Scientist: The surface this nanobody covers combines a helical stretch, several hydrophobic strands and nearby loops. It belongs to the ChsH2 rubredoxin-like zinc ribbon domain-containing protein from Sulfolobaceae.

The target sequence is: MNLNEIIQTYYEYFNKEKLPYIKCTNCGHVFYYPRAICPKCLSKKLLIMESKGEGEIYSETKFVNEKGQVTIVGLIKLEEGFMIYANILTNRLEDVSMNKKVKVKFKEVIKEQKFPFFTTIS

The starting binder is: QLQLVESGGGLVQAGGSLRLSCTASGSSYYMGWFRQGPGKEREFVAYIRVYTGSTYYADSVKGRFTISRDNAKNTLYLQMNSLKSEDTAVYYCAASTSFGFPPFTVWGKGTRVTVSS

Co-folded model of the target and the binder:
Amino acid sequence: MNLNEIIQTYYEYFNKEKLPYIKCTNCGHVFYYPRAICPKCLSKKLLIMESKGEGEIYSETKFVNEKGQVTIVGLIKLEEGFMIYANILTNRLEDVSMNKKVKVKFKEVIKEQKFPFFTTIS
Amino acid sequence: QLQLVESGGGLVQAGGSLRLSCTASGSSYYMGWFRQGPGKEREFVAYIRVYTGSTYYADSVKGRFTISRDNAKNTLYLQMNSLKSEDTAVYYCAASTSFGFPPFTVWGKGTRVTVSS
């Protein structure tokens, strides 16, 4: 499977509200960002997996956009053992902190393409 | 850090054409053009998926504008034809450096396009 095929599969997963990740079948390494070669062992034996979309906040940064809206971006550690950098959606800024549980949610933010966001779980 | 530099803006007569360029200092997954007209909110113009080449356009520019990319020069283009006064705006190049991250986290400073009648 070449890189373009992996990226196309990721786009399809997002539109079906599924969170993909990659597992190297040679060394067992799991990672999110599309690569045609395992970044740990350099094997091309890769499998696209579906995550449960559940994890926790590893780190976060809050900033204000030009309309005064607060945006939260964080590094999320998924239960399957990979990391994703994504927007965090919340109704309350004080509810966003390290180790807070989160779940993936999908939104269409550009024409005909959904993207993963994460929301806090009460 | 990815940097985006736009060029090619200027003054042009209605019905005319203009080509904008945006040179990127690094890799990205999505590149696109946005614009902000006087007294208006920033609006989407077009984007391209870098790895697949797929292109998408706002309805207001379909058939008049063409987005393209030169992979060797890491340069994004916007060919604007049949320009109208409502196309007057500052045009911003934007990119996403993280796959799956909601789009357009890096922005250029913009290039001004003025369409006169």

Numbering runs sequentially along each chain, without an antibody scheme. How are mutants judged?

Colleague: Each is compared with the template, the best design so far. Structures and binding changes alike come from a model's assessment of each interface and are not measured.

Scientist: Binder Tyr51 rests on target Leu3 and Ile7, and its backbone hydrogen-bonds to Asn4. Is binding enhanced by isoleucine in its place?

Colleague: Yes, predicted binding is enhanced, and this becomes the template. Ile51 sits against target Asn4. Binder Phe101 trades target Ala86 for Asn87, Val109 and Phe115, while binder Arg49 leaves target Tyr11. A smaller side chain beside the helix may let the interface resettle.

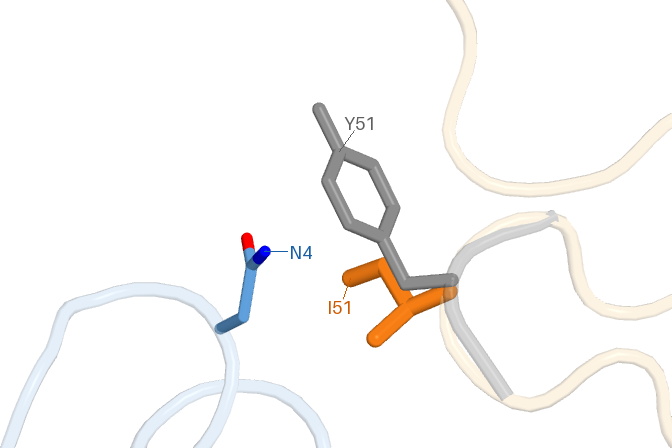
Isoleucine (orange) in place of binder Tyr51 (gray), with target Asn4 (blue). Dashes in these pictures mark polar contacts in a single prediction; the description keeps to bonds found in a majority of the models.

Scientist: Binder Tyr29 touches target Ile7. Does glutamate in its place reduce affinity?

Colleague: Yes, predicted affinity drops sharply, with no reliable bound arrangement. A charged carboxylate is probably a poor partner for that hydrophobic side chain.

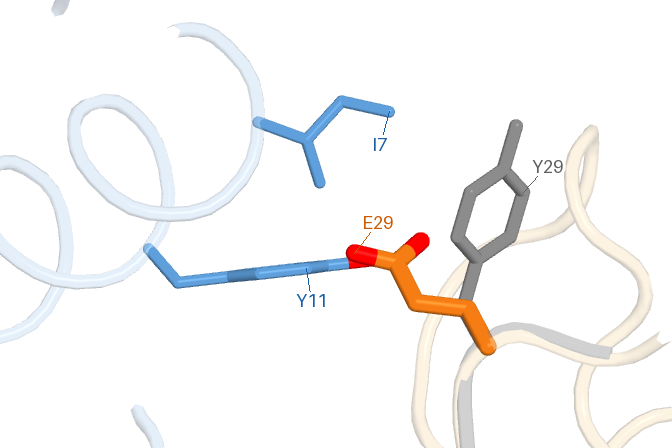
Glutamate in place of binder Tyr29, with target Ile7 and Tyr11.

Scientist: Binder Phe99 contacts target Ile7, Tyr10, Tyr11, Phe14, Tyr32, Tyr33 and Pro34, and binder Phe104 meets target Ile110. Leucine in place of Phe99 with aspartate in place of Phe104: keep or toss?

Colleague: Toss; modelled binding is far worse, and the placement uncertain. Both mutations remove rings from hydrophobic contacts, so either could be responsible.

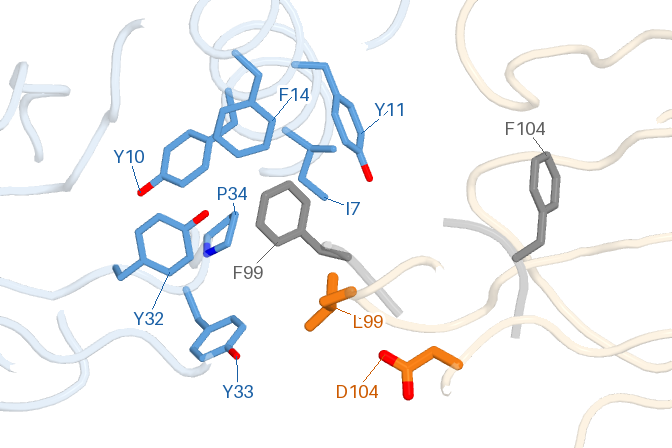
Leucine and aspartate in place of binder Phe99 and Phe104, with target residues including Tyr10, Phe14 and Pro34.

Scientist: Binder Arg49 hydrogen-bonds to target Gln113. Would tyrosine in its place disrupt binding?

Colleague: Yes, severe disruption is predicted, leaving no trustworthy contacts. A rigid ring may be unable to reproduce arginine's flexible reach and hydrogen bonding.

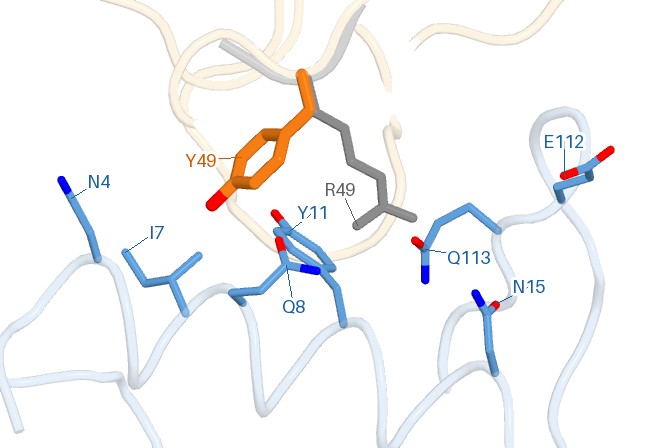
Tyrosine in place of binder Arg49, with target residues including Tyr11, Glu112 and Gln113.

Scientist: Binder Pro103 nestles against target Val109, Ile110 and Phe115. Is binding enhanced by methionine in its place?

Colleague: No, it is greatly diminished in the prediction, which cannot place the binder securely. Proline probably both fits this hydrophobic patch and holds the binder's loop in shape.

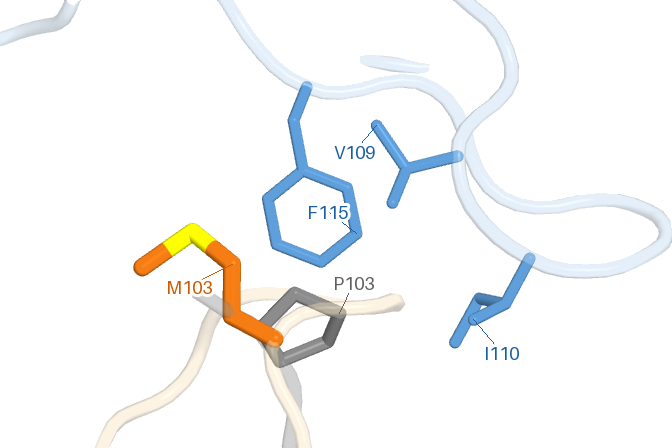
Methionine in place of binder Pro103, with target Val109, Ile110 and Phe115.

Scientist: Does asparagine in place of binder Tyr29, the neighbor of target Ile7, reduce affinity?

Colleague: Yes, computed affinity falls steeply, without a dependable pose. Since neutral asparagine suffers as glutamate does, losing the ring seems a better explanation than charge alone.

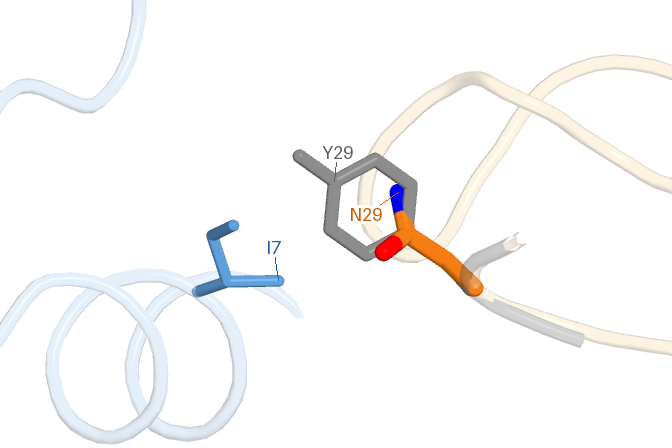
Asparagine in place of binder Tyr29, with target Ile7.

Scientist: Binder Phe101 lies against target Asn87, Val109, Phe115 and Phe117. Tyrosine in its place: keep or toss?

Colleague: Toss; predicted binding worsens, and the new contacts are uncertain. The added hydroxyl may be awkward to accommodate in these mostly nonpolar surroundings, at least with the loop as it stands.

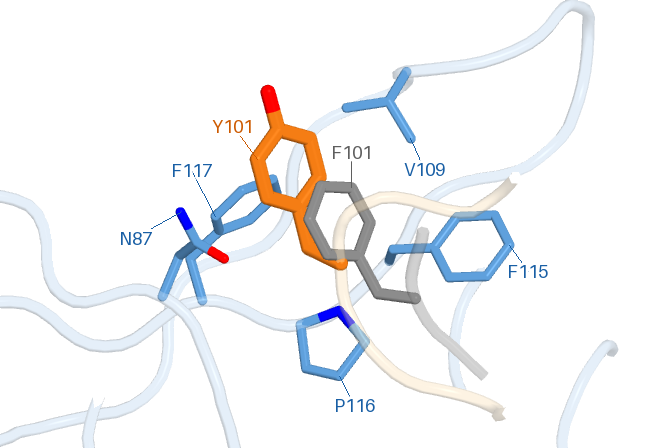
Tyrosine in place of binder Phe101, with target Asn87, Val109, Phe115, Pro116 and Phe117.

Scientist: Would isoleucine in place of binder Phe101, on those same strands, disrupt binding?

Colleague: Yes, modelled binding is badly disrupted, and no clear arrangement emerges. Hydrophobicity alone seems insufficient, since a short, branched side chain lacks the ring's reach and flat face.

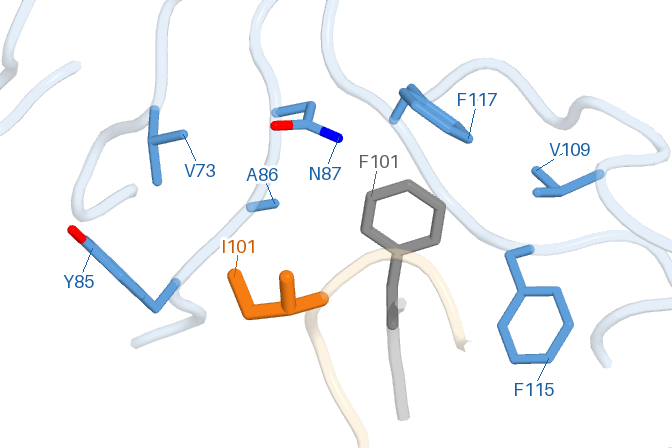
Isoleucine in place of binder Phe101, with target residues including Asn87, Val109 and Phe117.

Scientist: Is binding enhanced by serine in place of binder Arg49, the hydrogen-bond partner of target Gln113?

Colleague: No, it is expected to be much weaker, with the geometry unresolved. Serine is probably too short to span the gap. With tyrosine also faring poorly, a hydroxyl appears to be no substitute for arginine's head group.

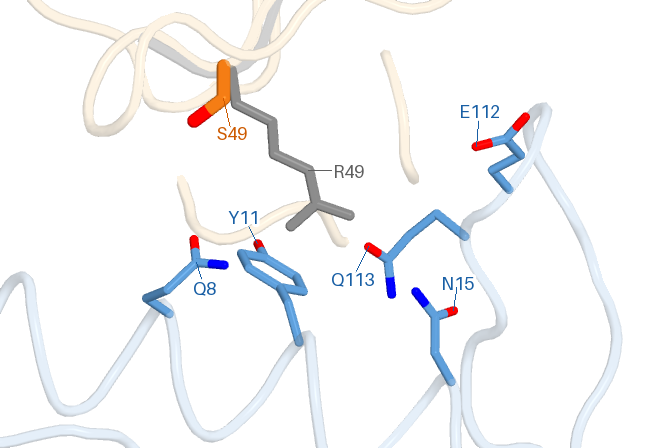
Serine in place of binder Arg49, with target residues including Tyr11, Glu112 and Gln113.

Scientist: Binder Tyr30 touches target Tyr11, Ile110 and Phe115. Does glycine in its place reduce affinity?

Colleague: Yes, predicted affinity decreases. Gly30 makes no consistent contact, and the binder shifts. Its Phe44 reaches target Ile110, and its Tyr47 and Arg49 gain hydrogen bonds to target Tyr11 and Gln8, respectively. However, Tyr47 loses its bond to the target's Lys111 backbone, and binder Tyr56 and Phe101 leave target Glu112 and Asn87. On this template, the losses apparently outweigh the gains.

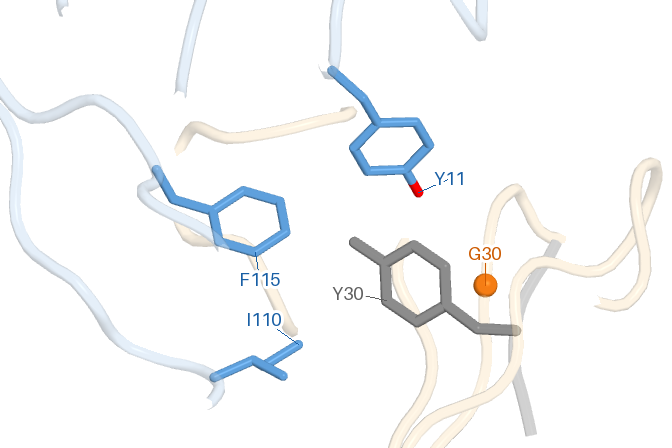
Glycine in place of binder Tyr30, with target Tyr11, Ile110 and Phe115.

Scientist: Binder Phe99 occupies the aromatic pocket around target Tyr10 and Phe14. Methionine in its place: keep or toss?

Colleague: Toss; computed binding worsens, and the pose is doubtful. A flexible chain probably fits those aromatic walls less well than a ring does.

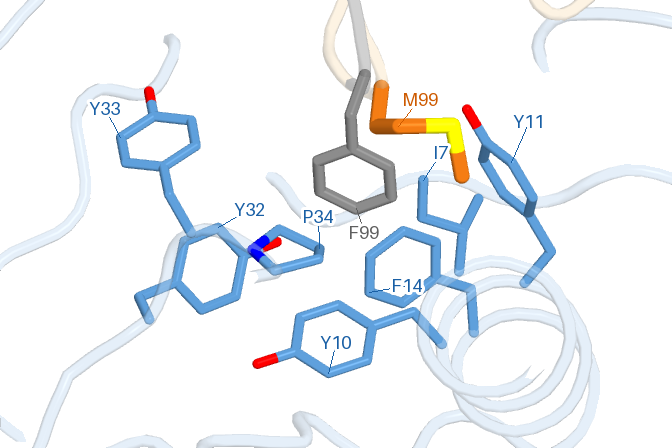
Methionine in place of binder Phe99, with target residues including Tyr10, Tyr11, Phe14 and Pro34.

Scientist: Binder Tyr56 leans on target Glu112. Would histidine in its place disrupt binding?

Colleague: Yes, the predicted loss is large. There is no reliable structure, and the original contact does not explain so strong an effect.

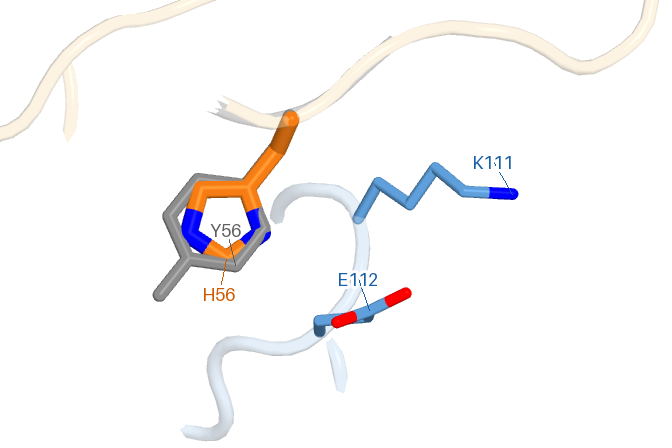
Histidine in place of binder Tyr56, with target Lys111 and Glu112.

Scientist: Binder Tyr47 touches target Ile110 and hydrogen-bonds to the Lys111 backbone, while binder Phe99 fills the aromatic pocket. Is binding enhanced by phenylalanine in place of Tyr47 plus tyrosine in place of Phe99?

Colleague: No, modelled binding is greatly diminished, with no settled placement. One mutation removes a hydrogen-bonding hydroxyl and the other adds one to a largely nonpolar pocket. Either might hurt, and this mutant cannot separate them.

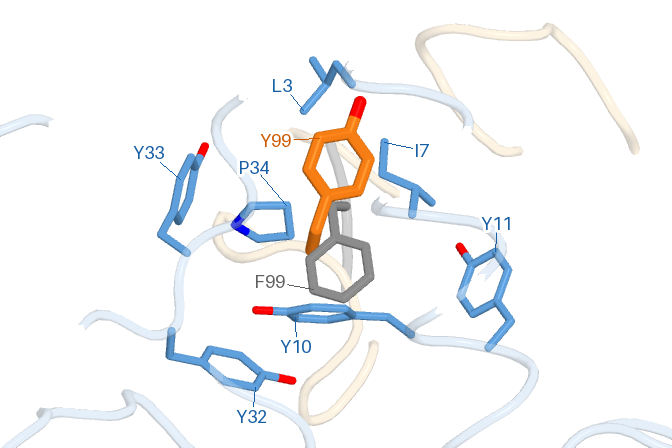
Tyrosine in place of binder Phe99, with target residues including Ile7, Tyr10, Tyr11 and Pro34.

Scientist: Binder Tyr56 contacts target Glu112, whereas binder Ser98 has no stable partner. Does isoleucine in place of Tyr56, with arginine in place of Ser98, reduce affinity?

Colleague: No, predicted affinity increases, and both join Ile51 in the template. Ile56 meets target Lys111 and Glu112, while Arg98 just grazes target Tyr85. Binder Phe101 exchanges target Val109 for Val73 and Tyr85, and binder Arg49 regains target Tyr11. Binder Tyr29 and Phe99 lose target Ile7 and Tyr32, respectively. Isoleucine may suit the hydrocarbon stems of its charged neighbors, but neither mutation can take the credit alone.

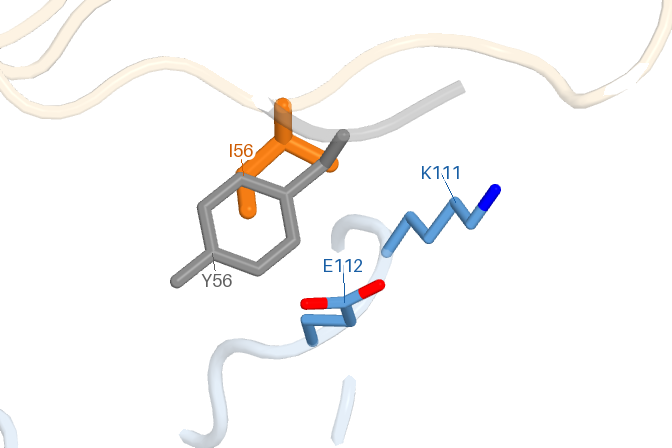
Isoleucine in place of binder Tyr56, with target Lys111 and Glu112.

Scientist: Binder Phe101 now contacts target Val73, Tyr85, Ala86 and Asn87, and binder Phe104 still meets target Ile110. Tyrosine in place of Phe101 with isoleucine in place of Phe104: keep or toss?

Colleague: Toss; expected binding is far worse, and the contacts cannot be trusted. The added hydroxyl, the lost ring or both could be to blame.

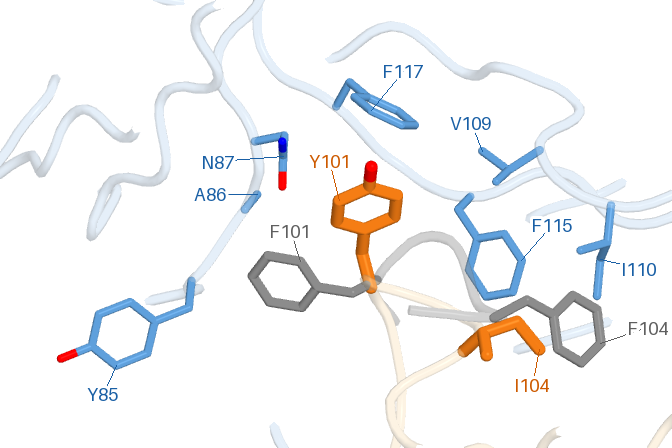
Tyrosine and isoleucine in place of binder Phe101 and Phe104, with target residues including Tyr85, Asn87 and Ile110.

Scientist: Binder Gly100 only brushes target Phe14, Tyr32, Phe115 and Pro116, next to binder Phe101 on the strands. Would phenylalanine in place of Gly100, with tyrosine in place of Phe101, disrupt binding?

Colleague: No, predicted binding looks undisturbed, and the template stays as it is. Phe100 reaches target Tyr32, Tyr33 and Pro34, while Tyr101 lies on target Asn87, Val109, Phe115 and Phe117. Binder Pro103 gains target Val109, as binder Pro102 loses both that residue and target Phe117. The new ring may offset a cost of the tyrosine.

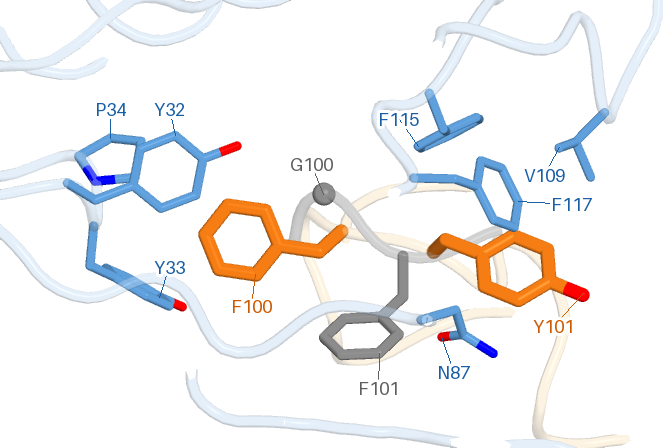
Phenylalanine and tyrosine in place of binder Gly100 and Phe101, with target residues including Tyr32, Pro34, Asn87 and Phe117.

Scientist: Is binding enhanced by serine in place of the lightly contacting binder Gly100?

Colleague: No, computed binding is diminished. Ser100 hydrogen-bonds to the target's Tyr85 backbone and touches Ala86, and binder Phe99 and Phe101 gain contacts too. But binder Tyr47 and Arg49 lose hydrogen bonds to the target backbone at Lys111 and Glu112, and binder Phe44 leaves Lys111. The local gain seems to cost the grip elsewhere.

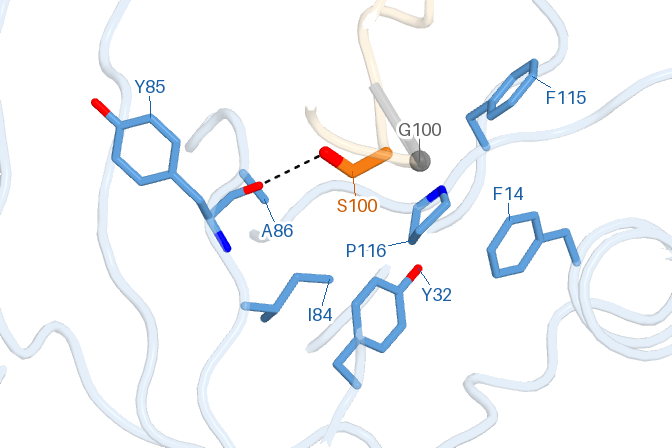
Serine in place of binder Gly100, with target residues including Tyr32, Tyr85 and Ala86.

Scientist: Binder Phe104 rests on target Ile110. Does valine in its place reduce affinity?

Colleague: Yes, predicted affinity plunges, with no convincing pose. Valine is hydrophobic but probably too short, which also fits the poor showing of the double mutants with aspartate or isoleucine here.

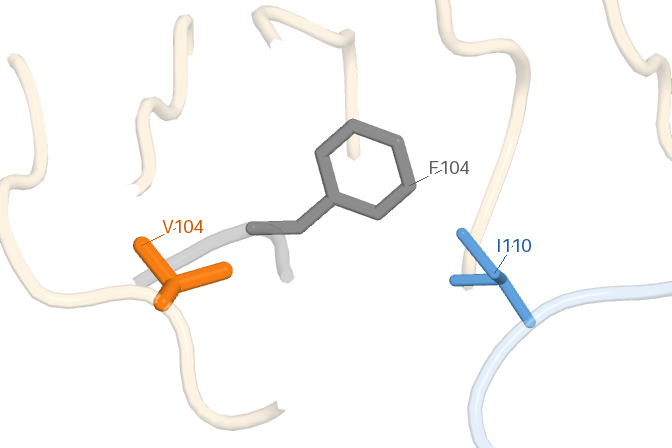
Valine in place of binder Phe104, with target Ile110.

Scientist: On the current template, binder Tyr30 still touches target Tyr11, Ile110 and Phe115. Glycine in its place: keep or toss?

Colleague: Keep; predicted binding improves greatly, making this the template. Gly30 only skims target Tyr11, but binder Tyr29 gains target Pro34, and binder Phe44 gains target Ile110. Binder Tyr47 moves its hydrogen bond from the target's Lys111 backbone to Tyr11, while binder Arg49 and Ile56 let go of target Glu112.

The same mutation is unfavorable without Ile56 and Arg98, so its effect depends on one or both. Removing the ring may allow a rearrangement that pays off only in that setting.

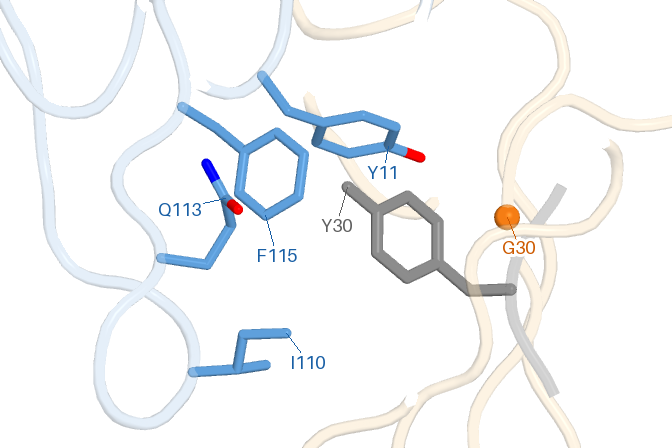
Glycine in place of binder Tyr30, with target Tyr11, Ile110, Gln113 and Phe115.

Scientist: Which design ranks highest overall?

Colleague: The one carrying Gly30, Ile51, Ile56 and Arg98. Its modelled interface is confident, and its predicted binding is far better than the starting binder's.

Its sequence is: QLQLVESGGGLVQAGGSLRLSCTASGSSYGMGWFRQGPGKEREFVAYIRVITGSTIYADSVKGRFTISRDNAKNTLYLQMNSLKSEDTAVYYCAASTRFGFPPFTVWGKGTRVTVSS

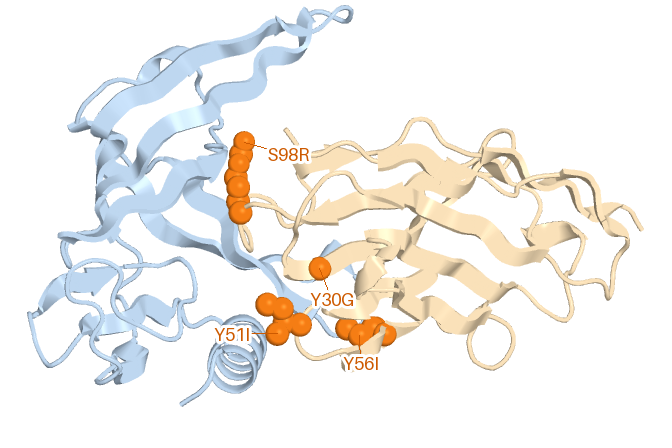
The whole final complex, with the target pale blue, the binder pale orange and the side chains that differ from the start as orange spheres.

Scientist: What does this target want from a binder?

Colleague: The predictions favor a hydrophobic loop with particular shapes. Binder Phe99 fills the pocket of target Ile7, Tyr10, Tyr11, Phe14 and Pro34. Binder Phe101 ends up among target Leu19, Ile84, Val104 and Phe118, with backbone hydrogen bonds to Asn87 and Pro116. Binder Pro103 and Phe104 together cover target Val109, Ile110, Phe115 and Phe117.

Around that core, they favor the binder's aromatic Tyr29 and compact Ile51 against the helix, and its long Arg49 reaching target Gln113. Binder Ile56, against target Lys111, and binder Arg98, now hydrogen-bonded to target Asn87, are supported as a pair, and Gly30 is favored only on the template that has them.

They disfavor giving up the rings at binder positions 29, 99, 101 and 104, even for the aliphatic side chains tried in the loop. They also weigh against replacing Arg49 or Pro103, and against histidine at 56, serine at 100 or tyrosine alone at 101. A new hydrogen bond is not enough if the rest of the predicted interface loosens.